Mutations in a minibinder against Synechococcus CutA

A tryptophan on a β-strand is the most distinctive residue of this site on the divalent-cation tolerance protein CutA, from an unclassified Synechococcus. The site also includes a polar loop and helices that mix aliphatic and charged side chains. All structures and binding outcomes here are computed, and none has been tested experimentally.

Target sequence: MPQAGHLPAEGPQPEPSADGSAGPASLVLALTTEADVERAQALARVLVERRLVACVALTPLRSIYRWQGAIETAEEVQLLLKTHASRLVDLESAVRALHSYDTPEWIHWPVAASAAYGRWLAESCGLGEAPLNPGGTPPGP

Starting binder sequence: NEDEDDDAPDAGAPSNPHRPSTGRKARFRDFYLRAFEQYSRGMSQRDVRAFIDLYFALRREVEAGASAREAIARLREFIRRAQ

The two are predicted to dock like this:
Amino acid sequence: MPQAGHLPAEGPQPEPSADGSAGPASLVLALTTEADVERAQALARVLVERRLVACVALTPLRSIYRWQGAIETAEEVQLLLKTHASRLVDLESAVRALHSYDTPEWIHWPVAASAAYGRWLAESCGLGEAPLNPGGTPPGP
Amino acid sequence: NEDEDDDAPDAGAPSNPHRPSTGRKARFRDFYLRAFEQYSRGMSQRDVRAFIDLYFALRREVEAGASAREAIARLREFIRRAQ
């Protein structure tokens, strides 16, 4: 499925359009936030090395939040984790083991991706190896 | 110096969800993260994976009551042998 996501024109198009998506939605984005770039980079590198994510985007940010009756500001680094649903339990466990916070942000949601990007993402997470293809859908070319 | 040692479990104090923890387990994790950044680029790929696996195994031991100080010593020994 090499095509990017399909945006159909509206109107009466009841036919399902399977183009541009991997099979069932299995790709996941997750957010966590670390205290500084060094901690964020170390966490990201470990997660990539273990194939728990395909990619991590790091973004400096400023958080404003209420804590114990006061409004506080923190300079932090957001990690956007690009992963596969099959890795999510192990990913959360690894993040909890490495994260510098006792109560880290952990928010995630399923996403669709273009077919080629989704395949790369799943393969980078360790999917597409022969034992994971039991003969229902043959592997791509 | 304290009646508590490095392998005591972390106490359950309220934690700011936007700040690093400061408990004794934080010392073990912070040591690992600094060591990973400092030494992993000089390790073989196999040793990098083994270093990561060692951390997760030791963390489970520390969570179950093993000494964080001894866990750090084992990480240091791994680094020494992998150089």

The 83-residue binder lays a loop against target Y65, W67 and S100 to T103. Its helix 1 meets target A42, R45, V46 and L98, while helix 2 covers target V46, E49, R50, A94, A97 and L98. Each design is made from, and compared with, the best design so far, initially the starting sequence.

1. N16G, Y55F and F56M together are predicted to impair binding and are dropped. In the binder loop, glycine gives up the hydrogen bond to target Y65 and most packing against Y65 and W67. On helix 2, F55 lacks the hydroxyl that bonded to the target A97 backbone, and M56 no longer reaches target R50 or L98. Any of these losses could contribute.

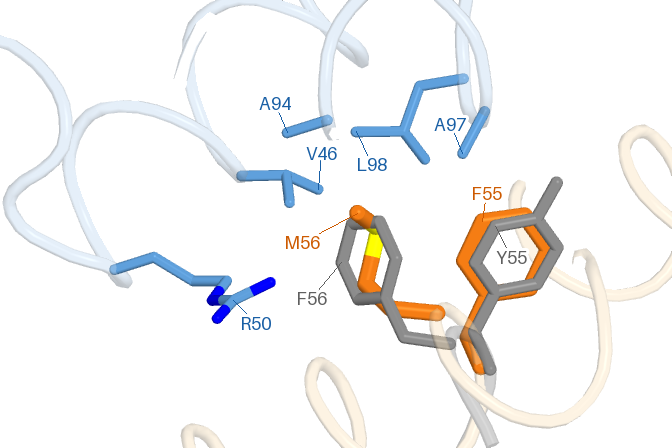
F56M and Y55F beside target R50, A94, A97 and L98, with old side chains gray, new ones orange and target residues blue. Throughout, dashed lines are the polar contacts of just the one model drawn; some don't hold up in repeat predictions, and the text doesn't count them.

2. The combination of P17L, R19K and F36L is predicted to be harmful and is discarded. Beforehand, loop residue P17 rests on target W67 and T103, R19 only grazes the target, and F36 on helix 1 covers target R45 and V46. The mutant cannot be placed reliably, so its contacts offer no explanation.

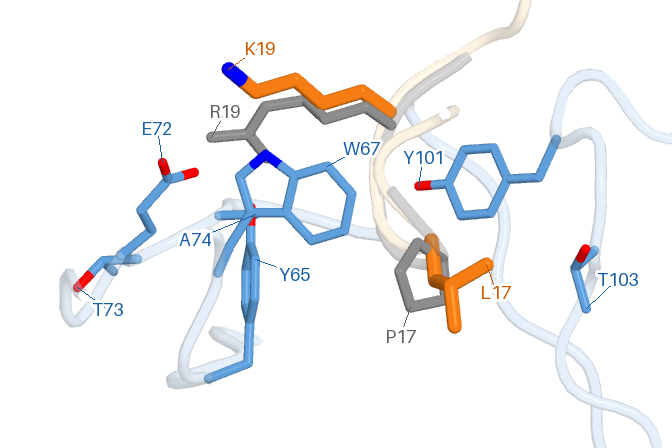
P17L and R19K with target Y65, W67, E72, Y101 and T103.

3. F56V alone is predicted to impair binding, so phenylalanine stays. Its ring spans target R50, A94, A97 and L98, whereas valine touches only A97 and is probably too short to cover this largely nonpolar patch. Elsewhere, binder K25 gains a salt bridge to target D102, and binder E37 loses contact with target A42.

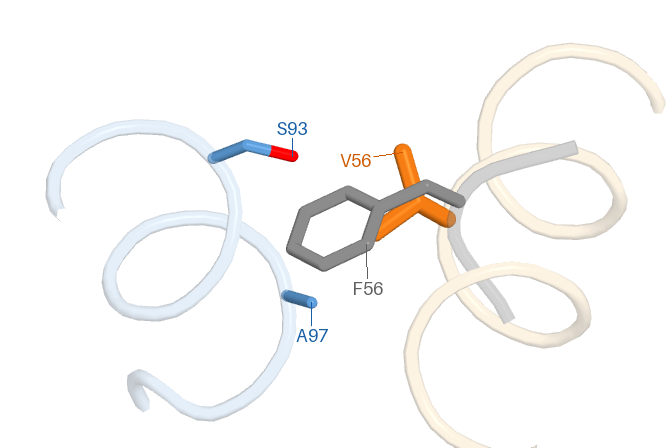
F56V near target S93 and A97, with the old binder laid onto the new pose.

4. E37G, I52L and R59K are predicted to be harmful as a set and are not kept. Glycine on helix 1 forfeits a salt bridge to target R45 and a hydrogen bond to the A42 backbone, and may also loosen the helix. On helix 2, L52 keeps target V46 and R50 but loses E49, while K59 touches target A97 without arginine's hydrogen bond.

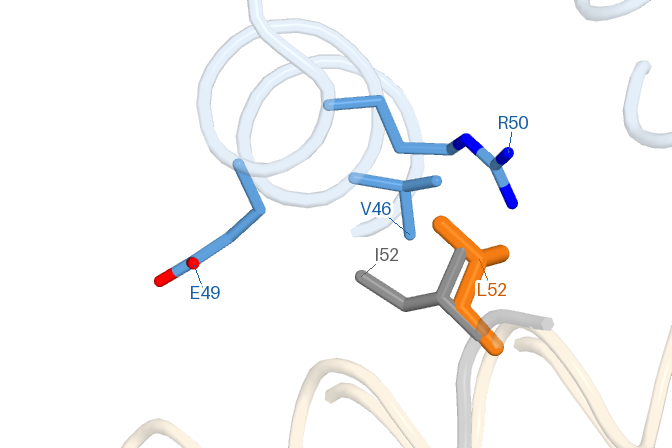
I52L beside target V46, E49 and R50.

5. Introducing S15V, R41E and F56M is predicted to impair binding, and none is retained. Valine in the loop cannot donate serine's hydrogen bond to target D102. E41 removes a positive charge near target R45 but forms no lasting contact, and M56 again misses target R50 and L98. The individual effects cannot be separated.

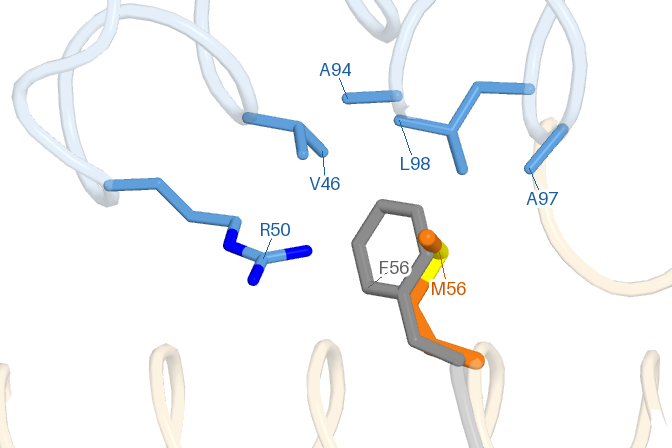
F56M among target V46, R50, A94, A97 and L98.

6. P17W is predicted to be harmless but brings no clear gain, so proline remains. This loop position keeps target T103 and loses W67, while binder P20 picks up target R39. The changes may offset each other.

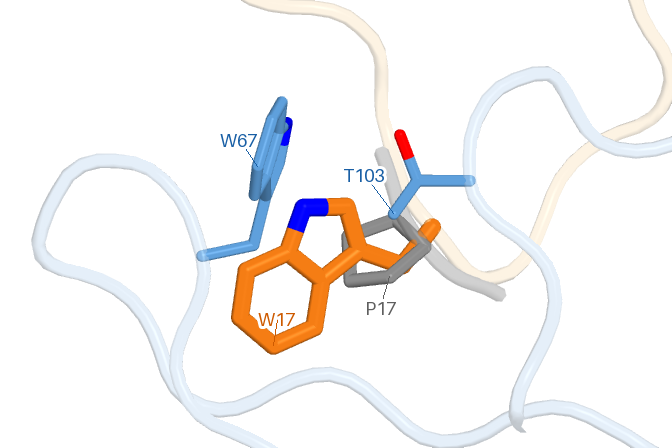
P17W next to target W67 and T103.

7. The single mutation S40N is predicted to be harmful and is set aside. Serine on helix 1 hydrogen-bonds to target R45, whereas asparagine finds no consistent partner. The longer amide presumably fits that bond's geometry poorly, and new packing between binder L33 and target L98 does not appear to compensate.

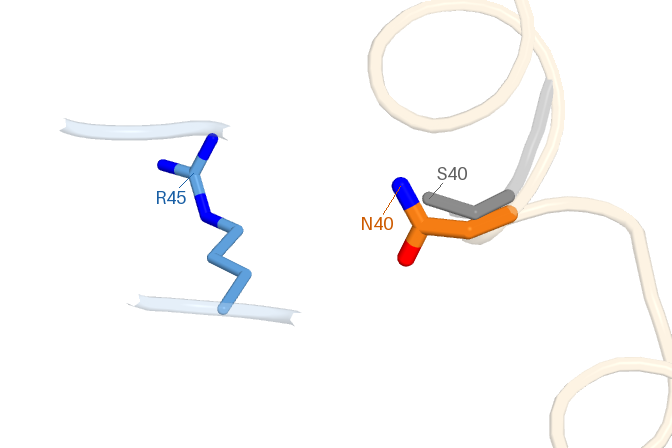
S40N beside target R45.

8. E37M is predicted to improve binding and is carried forward. Glutamate on helix 1 forms a salt bridge with target R45, touches A42 and hydrogen-bonds to its backbone. Methionine exchanges the polar bonds for packing across target Q41, A42 and R45. A flexible nonpolar chain plausibly suits the alanine methyl and the aliphatic stems around it, and costs less to desolvate than a carboxylate.

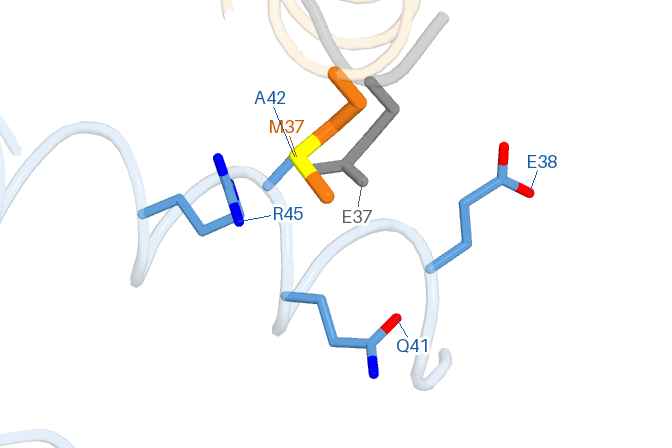
E37M with target E38, Q41, A42 and R45.

9. Pairing R41K with F56E is predicted to impair binding severely, and both are dropped. K41 keeps its charge and only brushes target R45. E56 trades all of the ring's packing for a salt bridge to target R50, while binder D53 loses its own bridge to that arginine. Uncovering target A94, A97 and L98 with no net gain in ion pairs is a likely cost.

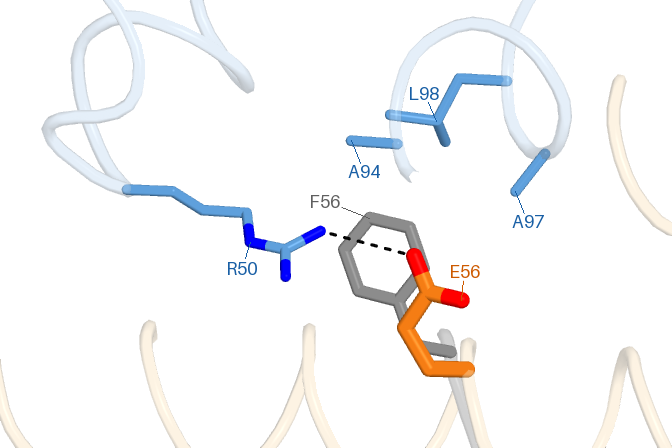
F56E beside target R50, A94, A97 and L98.

10. F36Q and F56I are predicted to be very harmful together and are rejected. Polar Q36 merely skims target A42 and V46, where the ring lay against R45 and V46. I56 holds target A97 and L98 but not R50 or A94. Binder N16, R29 and L33 also lose contacts, suggesting that removing both rings disturbs the wider interface.

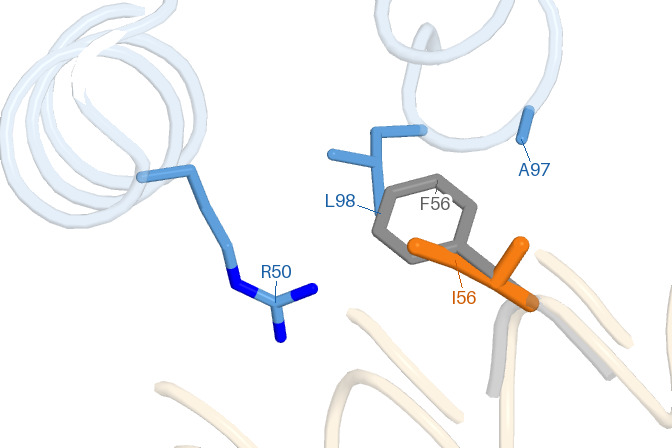
F56I near target R50, A97 and L98, with the old binder superimposed on the new pose.

11. S15Y with L33P is predicted to impair binding greatly, and neither is kept. Beforehand, S15 hydrogen-bonds to target D102 and L33 sits against target A42 and L98. No dependable pose emerges for the mutant. Tyrosine may crowd the loop and proline may distort helix 1, but neither explanation is established.

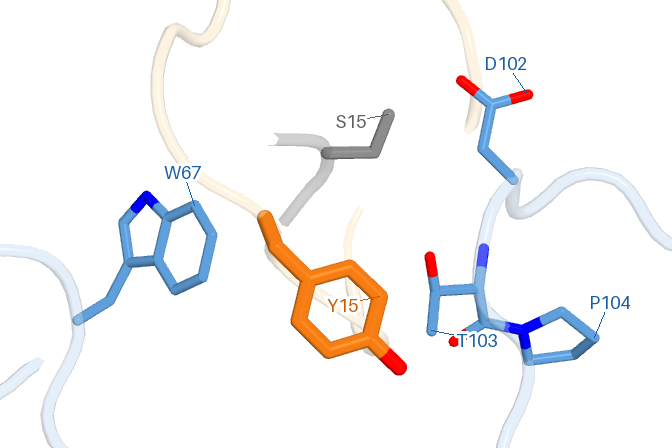
S15Y near target W67, D102 and T103, with the variant laid onto the earlier design's pose.

12. A11G and R49N are predicted to be helpful and join E37M in the best design so far. Neither original residue engages the target steadily. G11 in the loop remains free, N49 on helix 2 lightly touches target E49, and binder Q45 gains a hydrogen bond to that glutamate. These small changes do not clearly explain the gain.

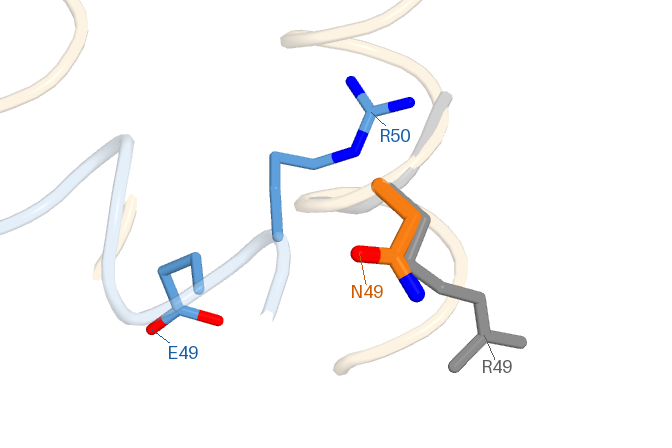
R49N beside target E49 and R50.

13. On its own, R29Q is predicted to be very harmful, so arginine stays. Although close to the like charge of target R39, this helix 1 arginine lies along target L98, H99 and S100. Glutamine instead hydrogen-bonds to the L98 and H99 backbone, and binder N49 gains a bond to target R50. The longer side chain's packing seems to be worth more than these bonds.

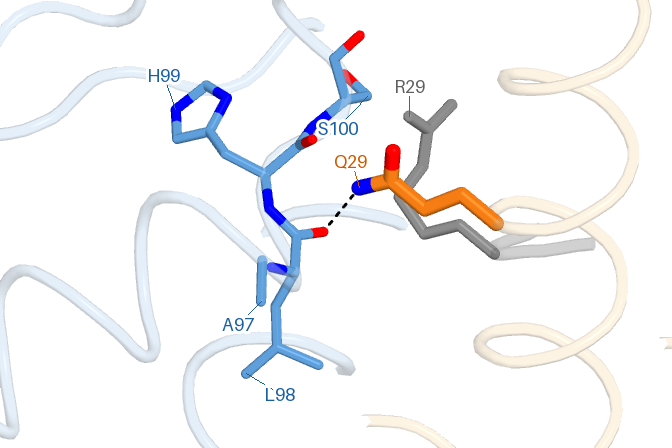
R29Q with target A97, L98, H99 and S100.

14. Combining R41I, D53A and F56Y is predicted to impair binding sharply, and all are discarded. Beforehand, R41 sits near target R45, D53 pairs with target R50, and F56 covers target A94, A97 and L98. The mutant's placement is uncertain. Alanine cannot form the salt bridge, and a tyrosine hydroxyl may suit the nonpolar patch poorly, but the cause is unresolved.

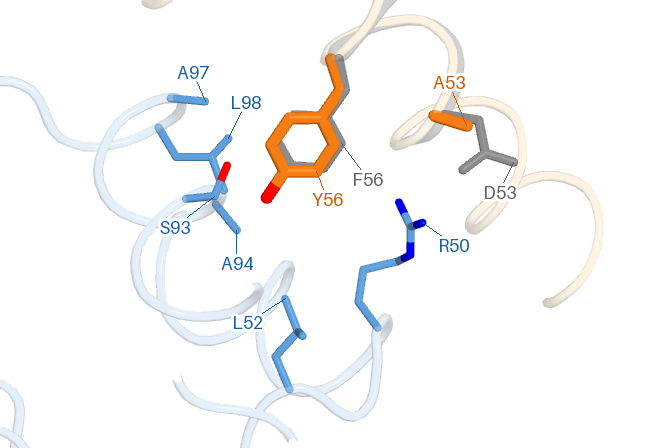
F56Y and D53A near target R50, A94, A97 and L98, with the variant superimposed on the earlier design's pose.

15. R19K, Y32F and V48R together are predicted to improve binding and are carried forward. R48 on helix 2 preserves valine's packing against target E49 and adds a salt bridge. Binder F36 and N49 also engage that glutamate as binder Q45 releases it. F32 keeps target L98, while K19 gives up the loop's salt bridge to target E72. Closer engagement of target E49 may explain the gain, although no mutation is isolated.

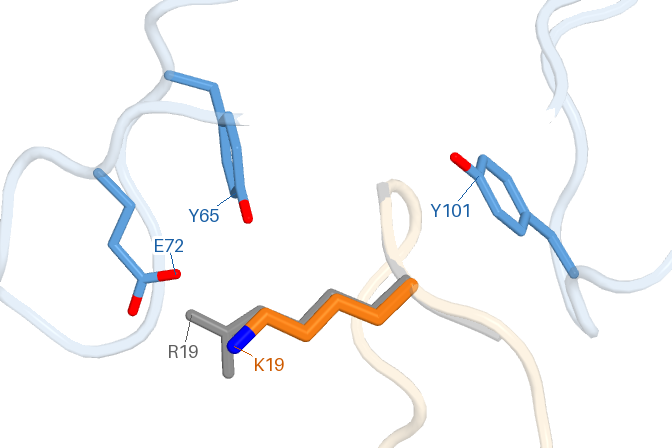
R19K beside target Y65, E72 and Y101.

16. The helix 2 mutations I52P, F56L and R59F are predicted to be harmful and are not adopted. P52 loses target E49 and may bend the helix, L56 scarcely reaches target A94 and A97, and F59 still touches A97. Binder N49 also loses its hydrogen bonds to target E49 and R50, consistent with a less well seated helix.

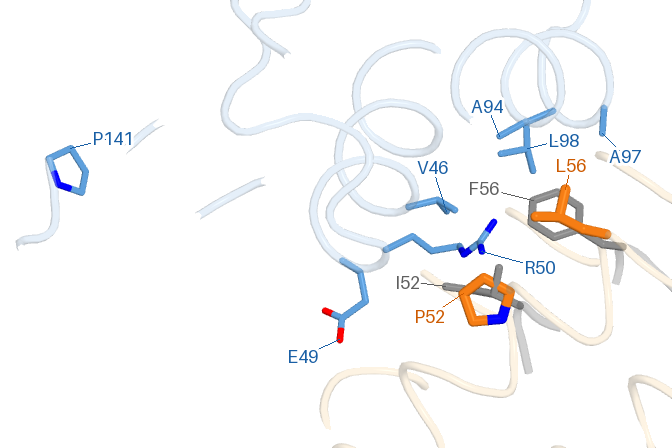
F56L and I52P with target V46, E49, R50, A94, A97 and L98.

The best design overall is design 15, which carries A11G, R19K, Y32F, E37M, V48R and R49N. It is predicted to bind far better than the starting design, through a confidently modelled interface.

Final binder sequence: NEDEDDDAPDGGAPSNPHKPSTGRKARFRDFFLRAFMQYSRGMSQRDRNAFIDLYFALRREVEAGASAREAIARLREFIRRAQ

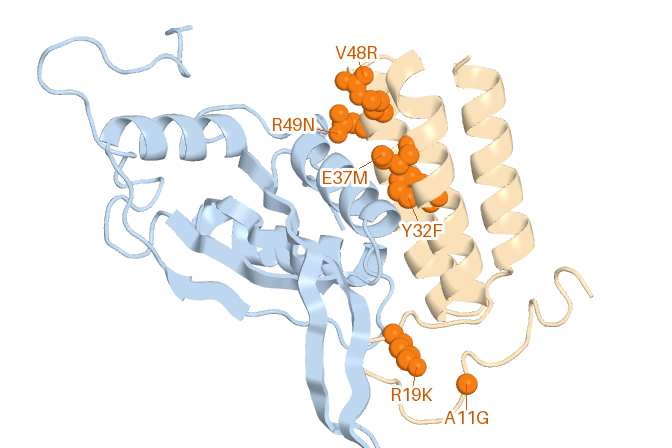
The final complex, with the target pale blue, the binder pale orange and side chains that differ from the start as orange spheres.

The predictions favor broad nonpolar packing on the target's helices, bordered by complementary charges. Binder position 56 does best with phenylalanine over target A94, A97 and L98. Every design replacing it fares worse, although only valine is tested alone. Position 29 favors a long arginine along target L98 to S100, and position 37 favors methionine over glutamate against target Q41, A42 and R45. Binder F32, L33, F36, I52 and Y55 complete the packing, while R48, N49 and D53 supply polar partners for target E49 and R50. The evidence for these positions comes from contacts and combined mutations.

In the binder loop, the favored design keeps hydrogen bonds from S15, N16, H18 and S21 to target D102, Y65, E76 and S100, respectively, and position 17 tolerates tryptophan. The predictions argue against shrinking or charging position 56, glutamine at 29 and asparagine at 40. Less directly, they also disfavor removing the ring at 36 or placing proline or glycine in the contacting helices.